The target is a poly [ADP-ribose] polymerase from the rotifer *Rotaria* sp. Silwood1, possibly one domain of it. Enzymes of this family attach ADP-ribose units to their substrates.

Target sequence: MKGKYTKIIKIERIKNERCLLQYLAHCRDFKKRLTVDTEKRLYHGCPEKAANSIIEDCFNRSFAGVNGTAYGVGVYFSSNAVYSHDYTRPNDNGERCMFVARVLIGKTIKGNSSMKTRPVGFDSTSDGKDIYVTYHDAQAFAEYLITYK

The starting design is a minibinder of 74 residues.

Starting binder sequence: QIEPLDYKEIIFIIKEFLPNLDKKSKYEMHFYVPRKEVKKFLKALRRYFKNYKIEIFLINSGYREVVVYLEKKR

Co-folded model of the target and the binder:
């Protein structure tokens, strides 16, 4: 029976005041420019080493391209956990890392692989469905970490 | 930098994450829940996972380790 279970090892809140304050400053700018709230909670799966770096350094452009580039060279998030799961890797204990992030979507346009930087007039790119790509530092905040196998 | 969650956060995440991750009907989950919140946690768990067969194991001291097995009903 145990070999058939998906195991949720732990779920943790990420506490990083610097990351939060930087994100909230960006939230304020988006609110001022946009009249609607575009924030979404989205998944980001990654290998454990990348997860440790995100926890310490916040989401930023140095993670661009880690989860592909088909919709632009930026940081990838999805409302579809199955999609984000494909970018996780088991560690030595077989455990995988999945972030739940708050993400400032803003104005979105369909992305493509030739987009190296933020398209003028838009805040994110997308597949038009459930994948979103950000281009600014502190445009996303790692809120929770799910450890599972 | 990492903190344990209160029971409301746990429920919020698992009710969204489990259905979105896969269609598997069986889950084994490990939580550390403050003793005073255990009853509320279990009540919320049963409310949001009515379509599951639920087994709960409490392992004790100041904070309760709660092990939950979920199996989707046929």
């Amino acid at each position: 029976m145990k070999g058939k279970y998906t195991k949720i090892i732990k779920i943790e809140r990420i506490k990083n005041e610097r990351c939060l304050l930087q994100y909230l400053a960006h939230c304020r700018d988006f609110k001022k420019r946009l009249t609607v709230d575009t924030e979404k909670r989205l998944y980001h799966g990654c290998p454990e080493k990348a997860a440790n770096s995100i926890i310490e350094d916040c989401f930023n452009r140095s993670f661009a391209g880690v989860n592909g580039t088909a919709y632009g060279v930026g940081v990838y998030f999805s409302s579809n956990a199955v999609y984000s799961h494909d970018y996780t890797r088991p560690n030595d204990n077989g455990e995988r890392c999945m972030f739940v992030a708050r993400v400032l979507i803003g104005k979105t346009i369909k992305g493509n692989s030739s987009m190296k930087t933020r398209p003028v007039g838009f805040d994110s790119t997308s597949d038009g469905k459930d994948i979103y790509v950000t281009y600014h530092d502190a445009q996303a905040f790692a809120e929770y970490l799910i450890t599972y196998k | 930098q990492i903190e344990p969650l209160d029971y409301k956060e746990i429920i919020f995440i698992i009710k969204e994450f489990l259905p979105n991750l896969d269609k598997k009907s069986k889950y084994e989950m490990h939580f550390y829940v403050p003793r005073k919140e255990v009853k509320k946690f279990l009540k919320a768990l049963r409310r949001y996972f009515k379509n599951y067969k639920i087994e709960i194991f409490l392992i004790n001291s100041g904070y309760r380790e709660v092990v939950v097995y979920l199996e989707k009903k046929r």

All structures and binding effects here are reasonable guesses computed by a prediction model, not measurements.

In the starting pose, two binder strands line up with strands of the target. Strand 1 pairs its backbone with the target's Arg13 and Lys15, and strand 2 pairs with Thr6 and Ile8. Helix 1 fills the space between: Phe17 sits among the target's Ile8, Tyr43, Ala81, Met98, Ile146 and Tyr148, while Glu9 faces Arg13 and Tyr144. The best design so far is called the current lead, and each mutant is compared with it.

### Mutant L21V

Leu21, on the binder's helix 1, packs against the target's His85 and Tyr148. The mutation trims it to valine. Within the binder, the L21V change is predicted to decrease its affinity for the target by a large margin, so the starting design remains the lead. The model finds no placement it trusts for this mutant. Valine is shorter than leucine and probably fills the space beside His85 and Tyr148 less well.

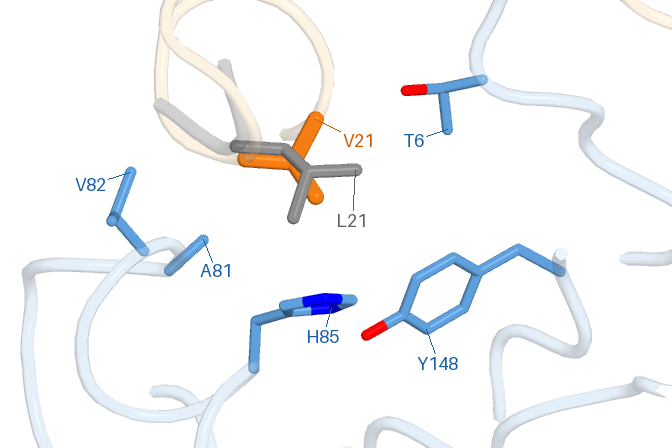
Close-up of L21V, with the old side chain in gray, the new one in orange and the target's Thr6, Ala81, Val82, His85 and Tyr148 in blue. Dashes in these pictures mark polar contacts in a single prediction; only those that persist from model to model count as bonds in the text.

### Mutant F12I

Phe12, also on helix 1, lies against the target's Arg41. Isoleucine replaces it, keeping the greasy character but losing the ring. Mutant F12I; the target binding is predicted to be diminished, and the lead is unchanged. Again no reliable pose emerges. A flat aromatic ring stacks well on an arginine side chain, and isoleucine likely cannot replace that.

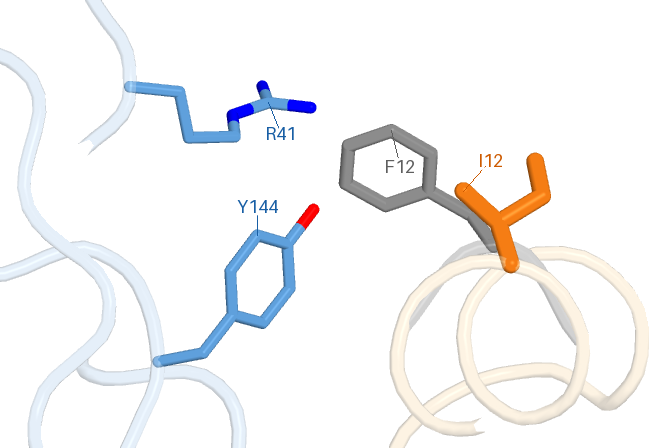
Close-up of F12I beside the target's Arg41 and Tyr144.

### Mutant Y69P

Tyr69, on the binder's strand 4, rests on the target's Tyr5. Here it becomes proline. Introduced into the binder, Y69P gives a predicted affinity that is severely compromised, and the lead stays in place. The model cannot settle on how this mutant docks. Proline fits poorly within strands, so the damage may come from a disturbed fold as much as from the lost aromatic contact.

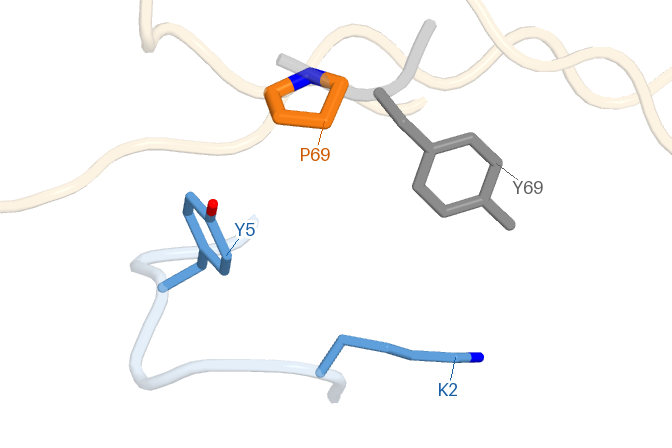
Close-up of Y69P near the target's Lys2 and Tyr5.

### Mutant E3Y

Glu3, on strand 1, does two jobs: its backbone hydrogen-bonds with the target's Arg13, and its acidic side chain forms salt bridges with Arg13 and Lys15. The mutation swaps in tyrosine. In terms of predicted binding, E3Y is neither a gain nor a loss relative to the current lead, which is kept. The backbone bond survives and Tyr3 still covers Lys15, but the salt bridges are gone. The large, partly polar ring perhaps makes up for the missing charge.

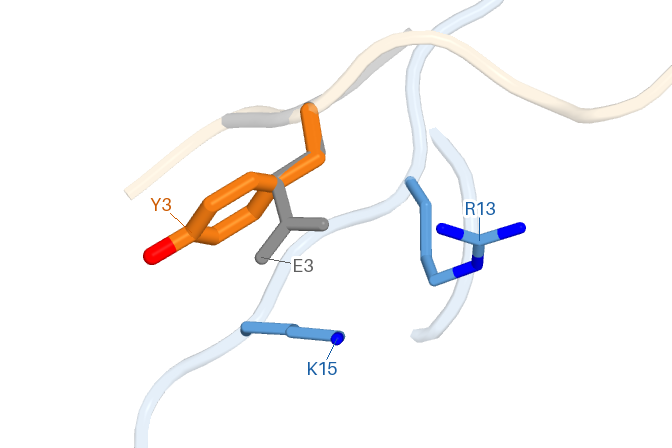
Close-up of E3Y facing the target's Arg13 and Lys15.

### Mutant E3L

The same Glu3, with the same salt bridges and backbone bond, now becomes leucine. The effect of E3L on predicted binding, judged against the current lead, is a reduction, and the lead is retained. Leu3 keeps the backbone bond to Arg13 and the packing on Lys15, and elsewhere Phe17 and Leu21 pick up contacts with Tyr43 and Ala81. Leucine loses the charge, as tyrosine does, but has neither a ring nor a polar group to offer in return, which may explain the difference.

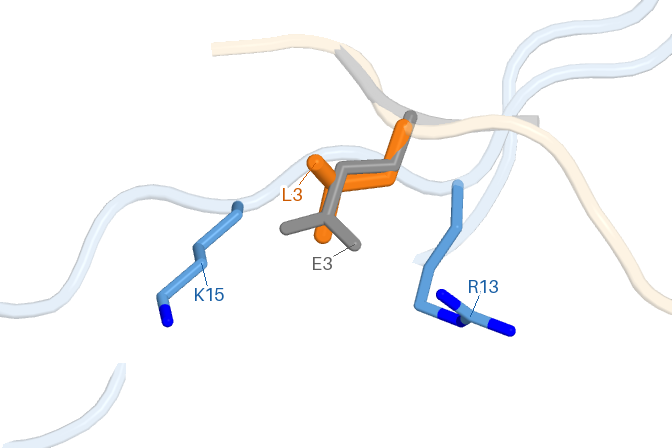
Close-up of E3L facing the target's Arg13 and Lys15.

### Mutant H30W

His30, on strand 2, meets the target through its backbone, which hydrogen-bonds with Ile8. The mutation installs tryptophan. In this binder, H30W is predicted to reduce binding, and the lead does not change. The backbone bond to Ile8 is still there, so the listed contacts do not explain the loss; the bulk of tryptophan may simply be hard to accommodate.

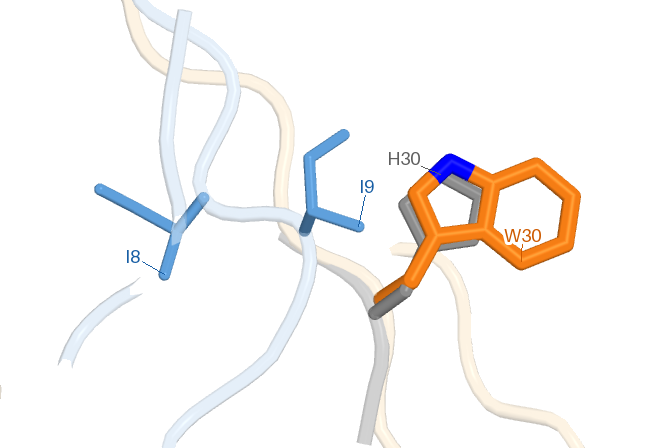
Close-up of H30W by the target's Ile8 and Ile9.

### Mutant I2L

Ile2, on strand 1, packs on the target's Glu12. Leucine, its isomer, takes its place. Within the binder, the I2L change is predicted to increase its affinity for the target, and this mutant becomes the current lead. Leu2 still touches Glu12 and now also reaches Ile14 and Ile55. The differently branched side chain apparently brings more greasy surface onto these two isoleucines.

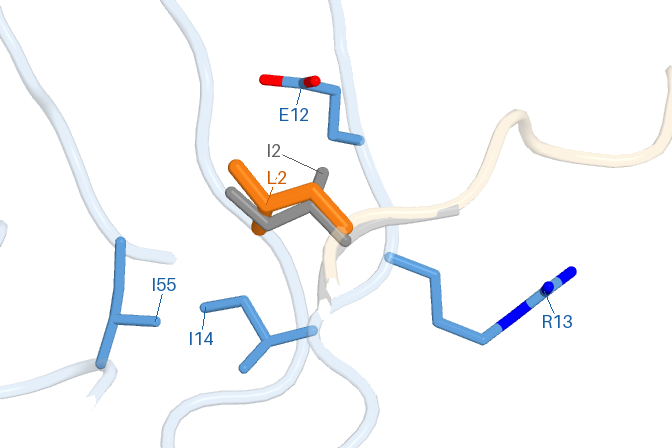
Close-up of I2L with the target's Glu12, Arg13, Ile14 and Ile55.

### Mutant K23L

Lys23 sits in the loop after helix 1 and has no steady contact with the target. In the I2L lead, it is changed to leucine. Mutant K23L; the target binding is predicted to be diminished, so I2L stays the lead. Leu23 does gain contacts with Val82 and His85, and Leu21 touches Ala81, but Leu18 lets go of Ile8. New contacts at the edge may not repay a disturbance in the helix.

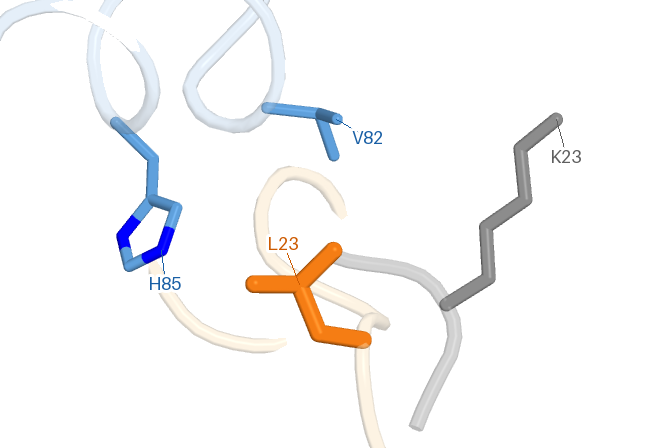
Close-up of K23L with the target's Val82 and His85, the old binder laid onto the new pose.

### Mutant M29H

Met29, on strand 2, packs on the target's Ile8. The mutation makes it histidine. Introduced into the binder, M29H gives a predicted affinity that is badly compromised, and the I2L lead holds. No dependable pose is found. Histidine is more polar than methionine and probably a poorer partner for the oily Ile8.

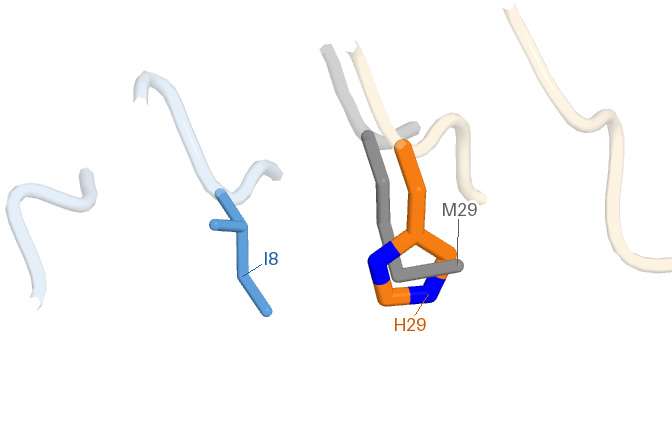
Close-up of M29H beside the target's Ile8.

### Mutant K26A

Lys26 opens strand 2. Its side chain lies along the target's Tyr5, and its backbone hydrogen-bonds with Thr6. Alanine removes most of the side chain. In terms of predicted binding, K26A is a long step backward from the current lead, which is not replaced. The model has no firm placement for the mutant. Alanine is likely too short to cover Tyr5.

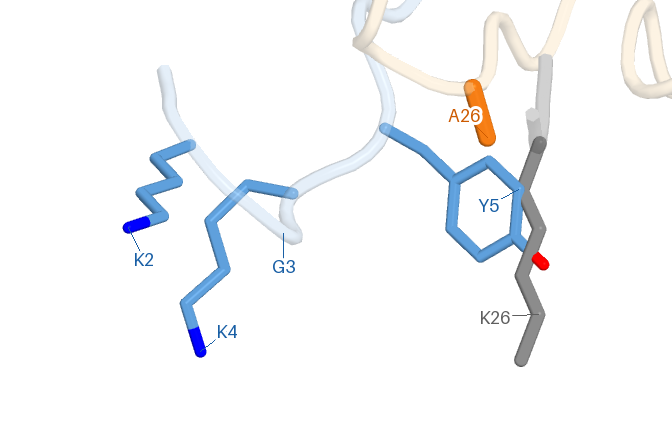
Close-up of K26A near the target's Lys2, Gly3, Lys4 and Tyr5.

### Mutant E71K

Glu71, on strand 4, has no steady contact with the target. The mutation reverses its charge to lysine. The effect of E71K on predicted binding, judged against the current lead, is a large reduction, and I2L remains in front. Lys71 makes no steady contact either. Elsewhere, Asn20 and Lys26 lose their backbone bonds to Val82 and Thr6, while His30 gains packing on Lys7. The target's first residues are rich in lysine, so an added positive charge nearby may be repelled.

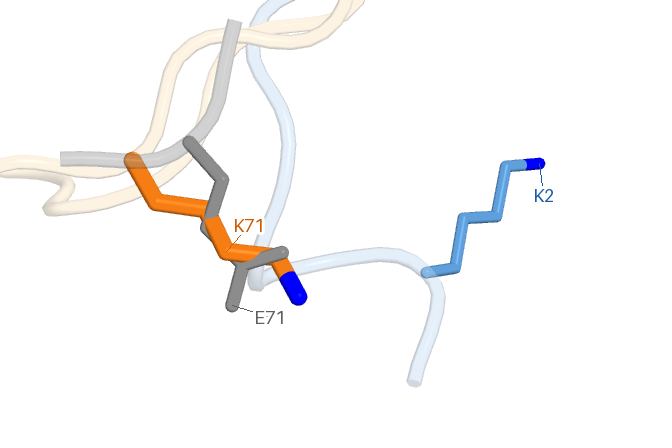
Close-up of E71K near the target's Lys2.

### Mutant K26Q

Lys26 is changed again, this time to glutamine, which is polar but uncharged and somewhat shorter. As before, the residue being replaced covers Tyr5 and bonds to Thr6 through its backbone. In this binder, K26Q is predicted to reduce binding, and the lead is untouched. Gln26 still packs on Tyr5, but the backbone bond to Thr6 disappears, as do Asn20's bond to Val82 and Tyr69's contact with Tyr5; Phe31 gains Ile11. Some length at this position seems useful, though not sufficient.

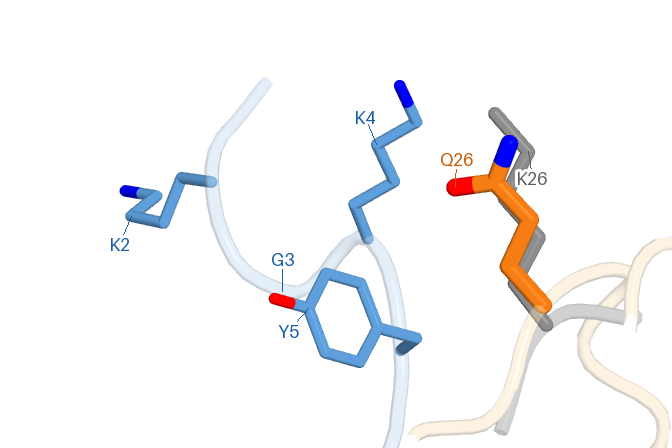
Close-up of K26Q near the target's Lys2, Gly3, Lys4 and Tyr5.

### Mutant E9I

Glu9, on helix 1, forms a salt bridge with the target's Arg13. Isoleucine takes over the position. Within the binder, the E9I change is predicted to decrease its affinity for the target sharply, and the lead stands. No trustworthy pose results. An oily side chain cannot pair with the positive charge of Arg13, which is the likely cost.

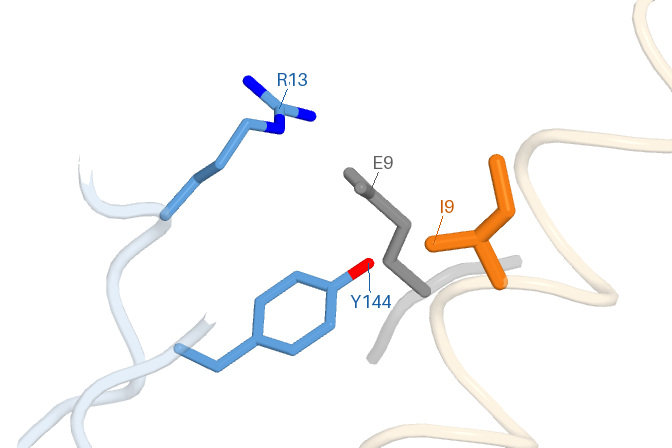
Close-up of E9I with the target's Arg13 and Tyr144, the mutant laid onto the earlier design's pose.

### Mutant L5P

Leu5 lies in the loop between strand 1 and helix 1, touching the target's Ile11, Glu12, Arg13 and Tyr144. The mutation puts proline there. Mutant L5P; the target binding is predicted to be greatly enhanced, and the design carrying both I2L and L5P is now the current lead. Pro5 itself touches less, only Ile11 and Glu12. Elsewhere Glu3 packs on Arg13, Leu21 on Ala81 and Phe31 on Ile11, while Asn20 loses its bond to Val82. Contacts alone hardly account for so large a gain; proline's rigidity may help hold the loop in a binding-ready shape.

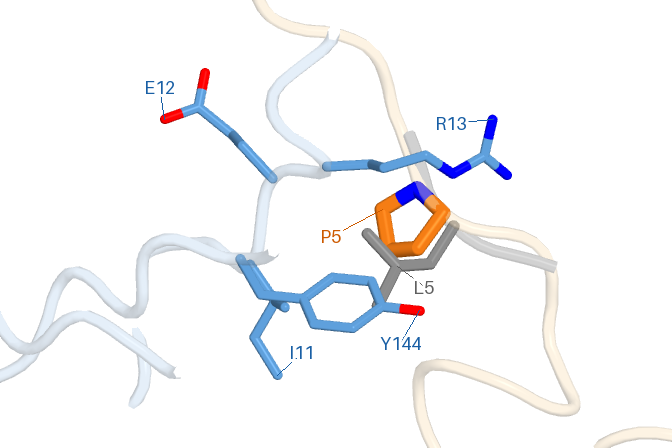
Close-up of L5P with the target's Ile11, Glu12, Arg13 and Tyr144.

### Mutant K23L, on the new lead

The loop mutation K23L returns, now alongside I2L and L5P. Lys23 still has no steady contact to lose. Introduced into the binder, K23L gives a predicted affinity that is conserved, and the lead is kept. Leu23 packs on His85, Asn20 on Asn80 and Lys24 on Lys4; Glu3 trades its packing on Arg13 for a salt bridge with Lys15. The same mutation looked harmful before, so its effect appears to depend on the rest of the binder.

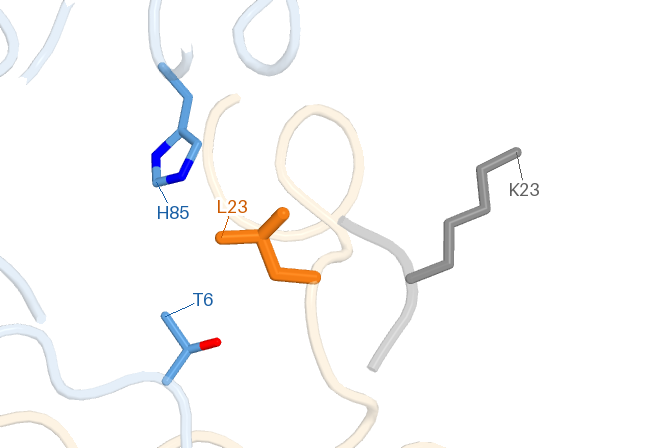
Close-up of K23L with the target's Thr6 and His85, the old binder laid onto the new pose.

### Mutant I10A

Ile10, on helix 1, has no steady contact with the target. Alanine shortens it. In terms of predicted binding, I10A is a step backward from the current lead, which carries on. Ala10 only grazes Ile11. Ile14 gains Ile8 and Ile11, but Phe12 loses Arg41 and Phe31 loses Ile11. Ile10 may support the binder from within, so that trimming it shifts its neighbors.

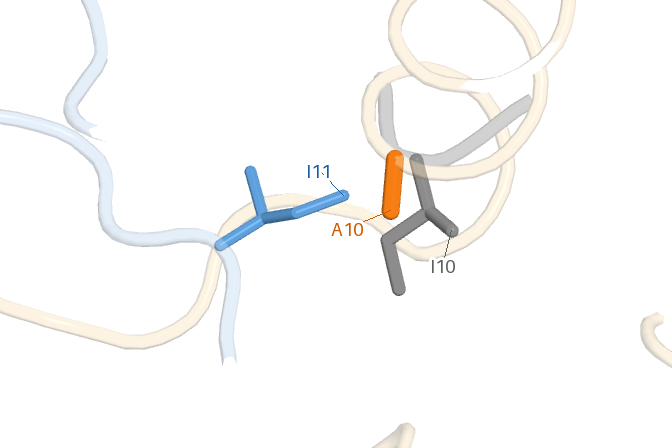
Close-up of I10A near the target's Ile11.

### Mutant Q1G

Gln1, at the start of strand 1, hydrogen-bonds with the target's Lys15 through its backbone. Glycine removes its side chain altogether. The effect of Q1G on predicted binding, judged against the current lead, is neutral, and the lead is not replaced. The backbone bond to Lys15 persists, and Asn20 gains packing on Asn80. Since the backbone makes the contact, the side chain is probably dispensable.

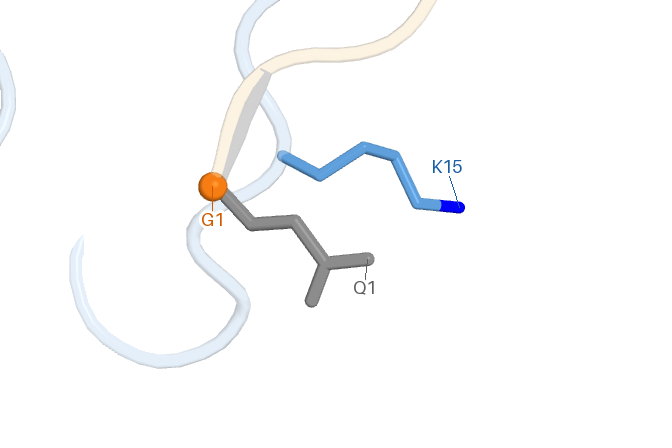
Close-up of Q1G by the target's Lys15.

### The best design

The best design overall is the starting binder with I2L and L5P, predicted to bind far better than the start.

Final binder sequence: QLEPPDYKEIIFIIKEFLPNLDKKSKYEMHFYVPRKEVKKFLKALRRYFKNYKIEIFLINSGYREVVVYLEKKR

Its modelled interface keeps both strand pairings and the Phe17 cluster. Asn20's side chain now hydrogen-bonds to the backbone of Ser79 and Ala81, Asp22 bonds to Thr6, and Glu28 forms a salt bridge with Lys7.

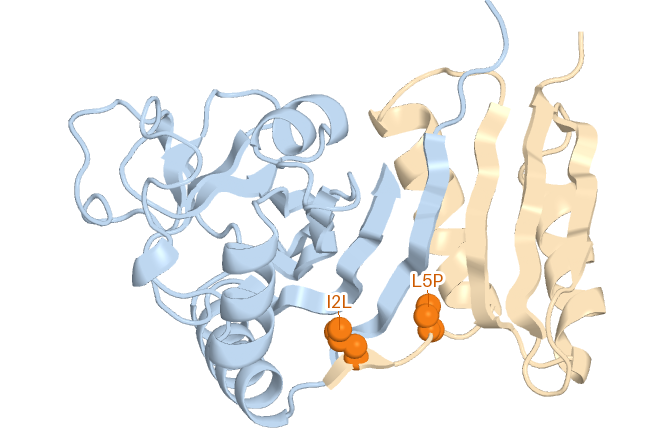
The whole final complex, with the target in pale blue, the binder in pale orange and the side chains that differ from the start, I2L and L5P, as orange spheres.

### What this target wants from a binder

The predictions favor a binder that pairs strands with Arg13 to Lys15 and Thr6 to Ile8 and lays a helix between them. On that helix, they favor leucine at 21, an aromatic ring at 12 by Arg41, and an acid at 9 opposite Arg13. Phe17 has the most target contacts, but no mutant tests it.

On the strands, they favor leucine at 2, an oily residue such as methionine at 29, and lysine at 26, where both alanine and glutamine fall short. Position 3 accepts glutamate or tyrosine but not leucine. Position 1 tolerates losing its side chain, and position 23 depends on its surroundings. Proline suits the loop at 5 but not strand 4 at 69, where it remains unclear how much tyrosine itself matters.

The things to avoid are extra positive charge at 71, tryptophan at 30, and trimming Ile10, even though neither Ile10 nor Glu71 steadily touches the target.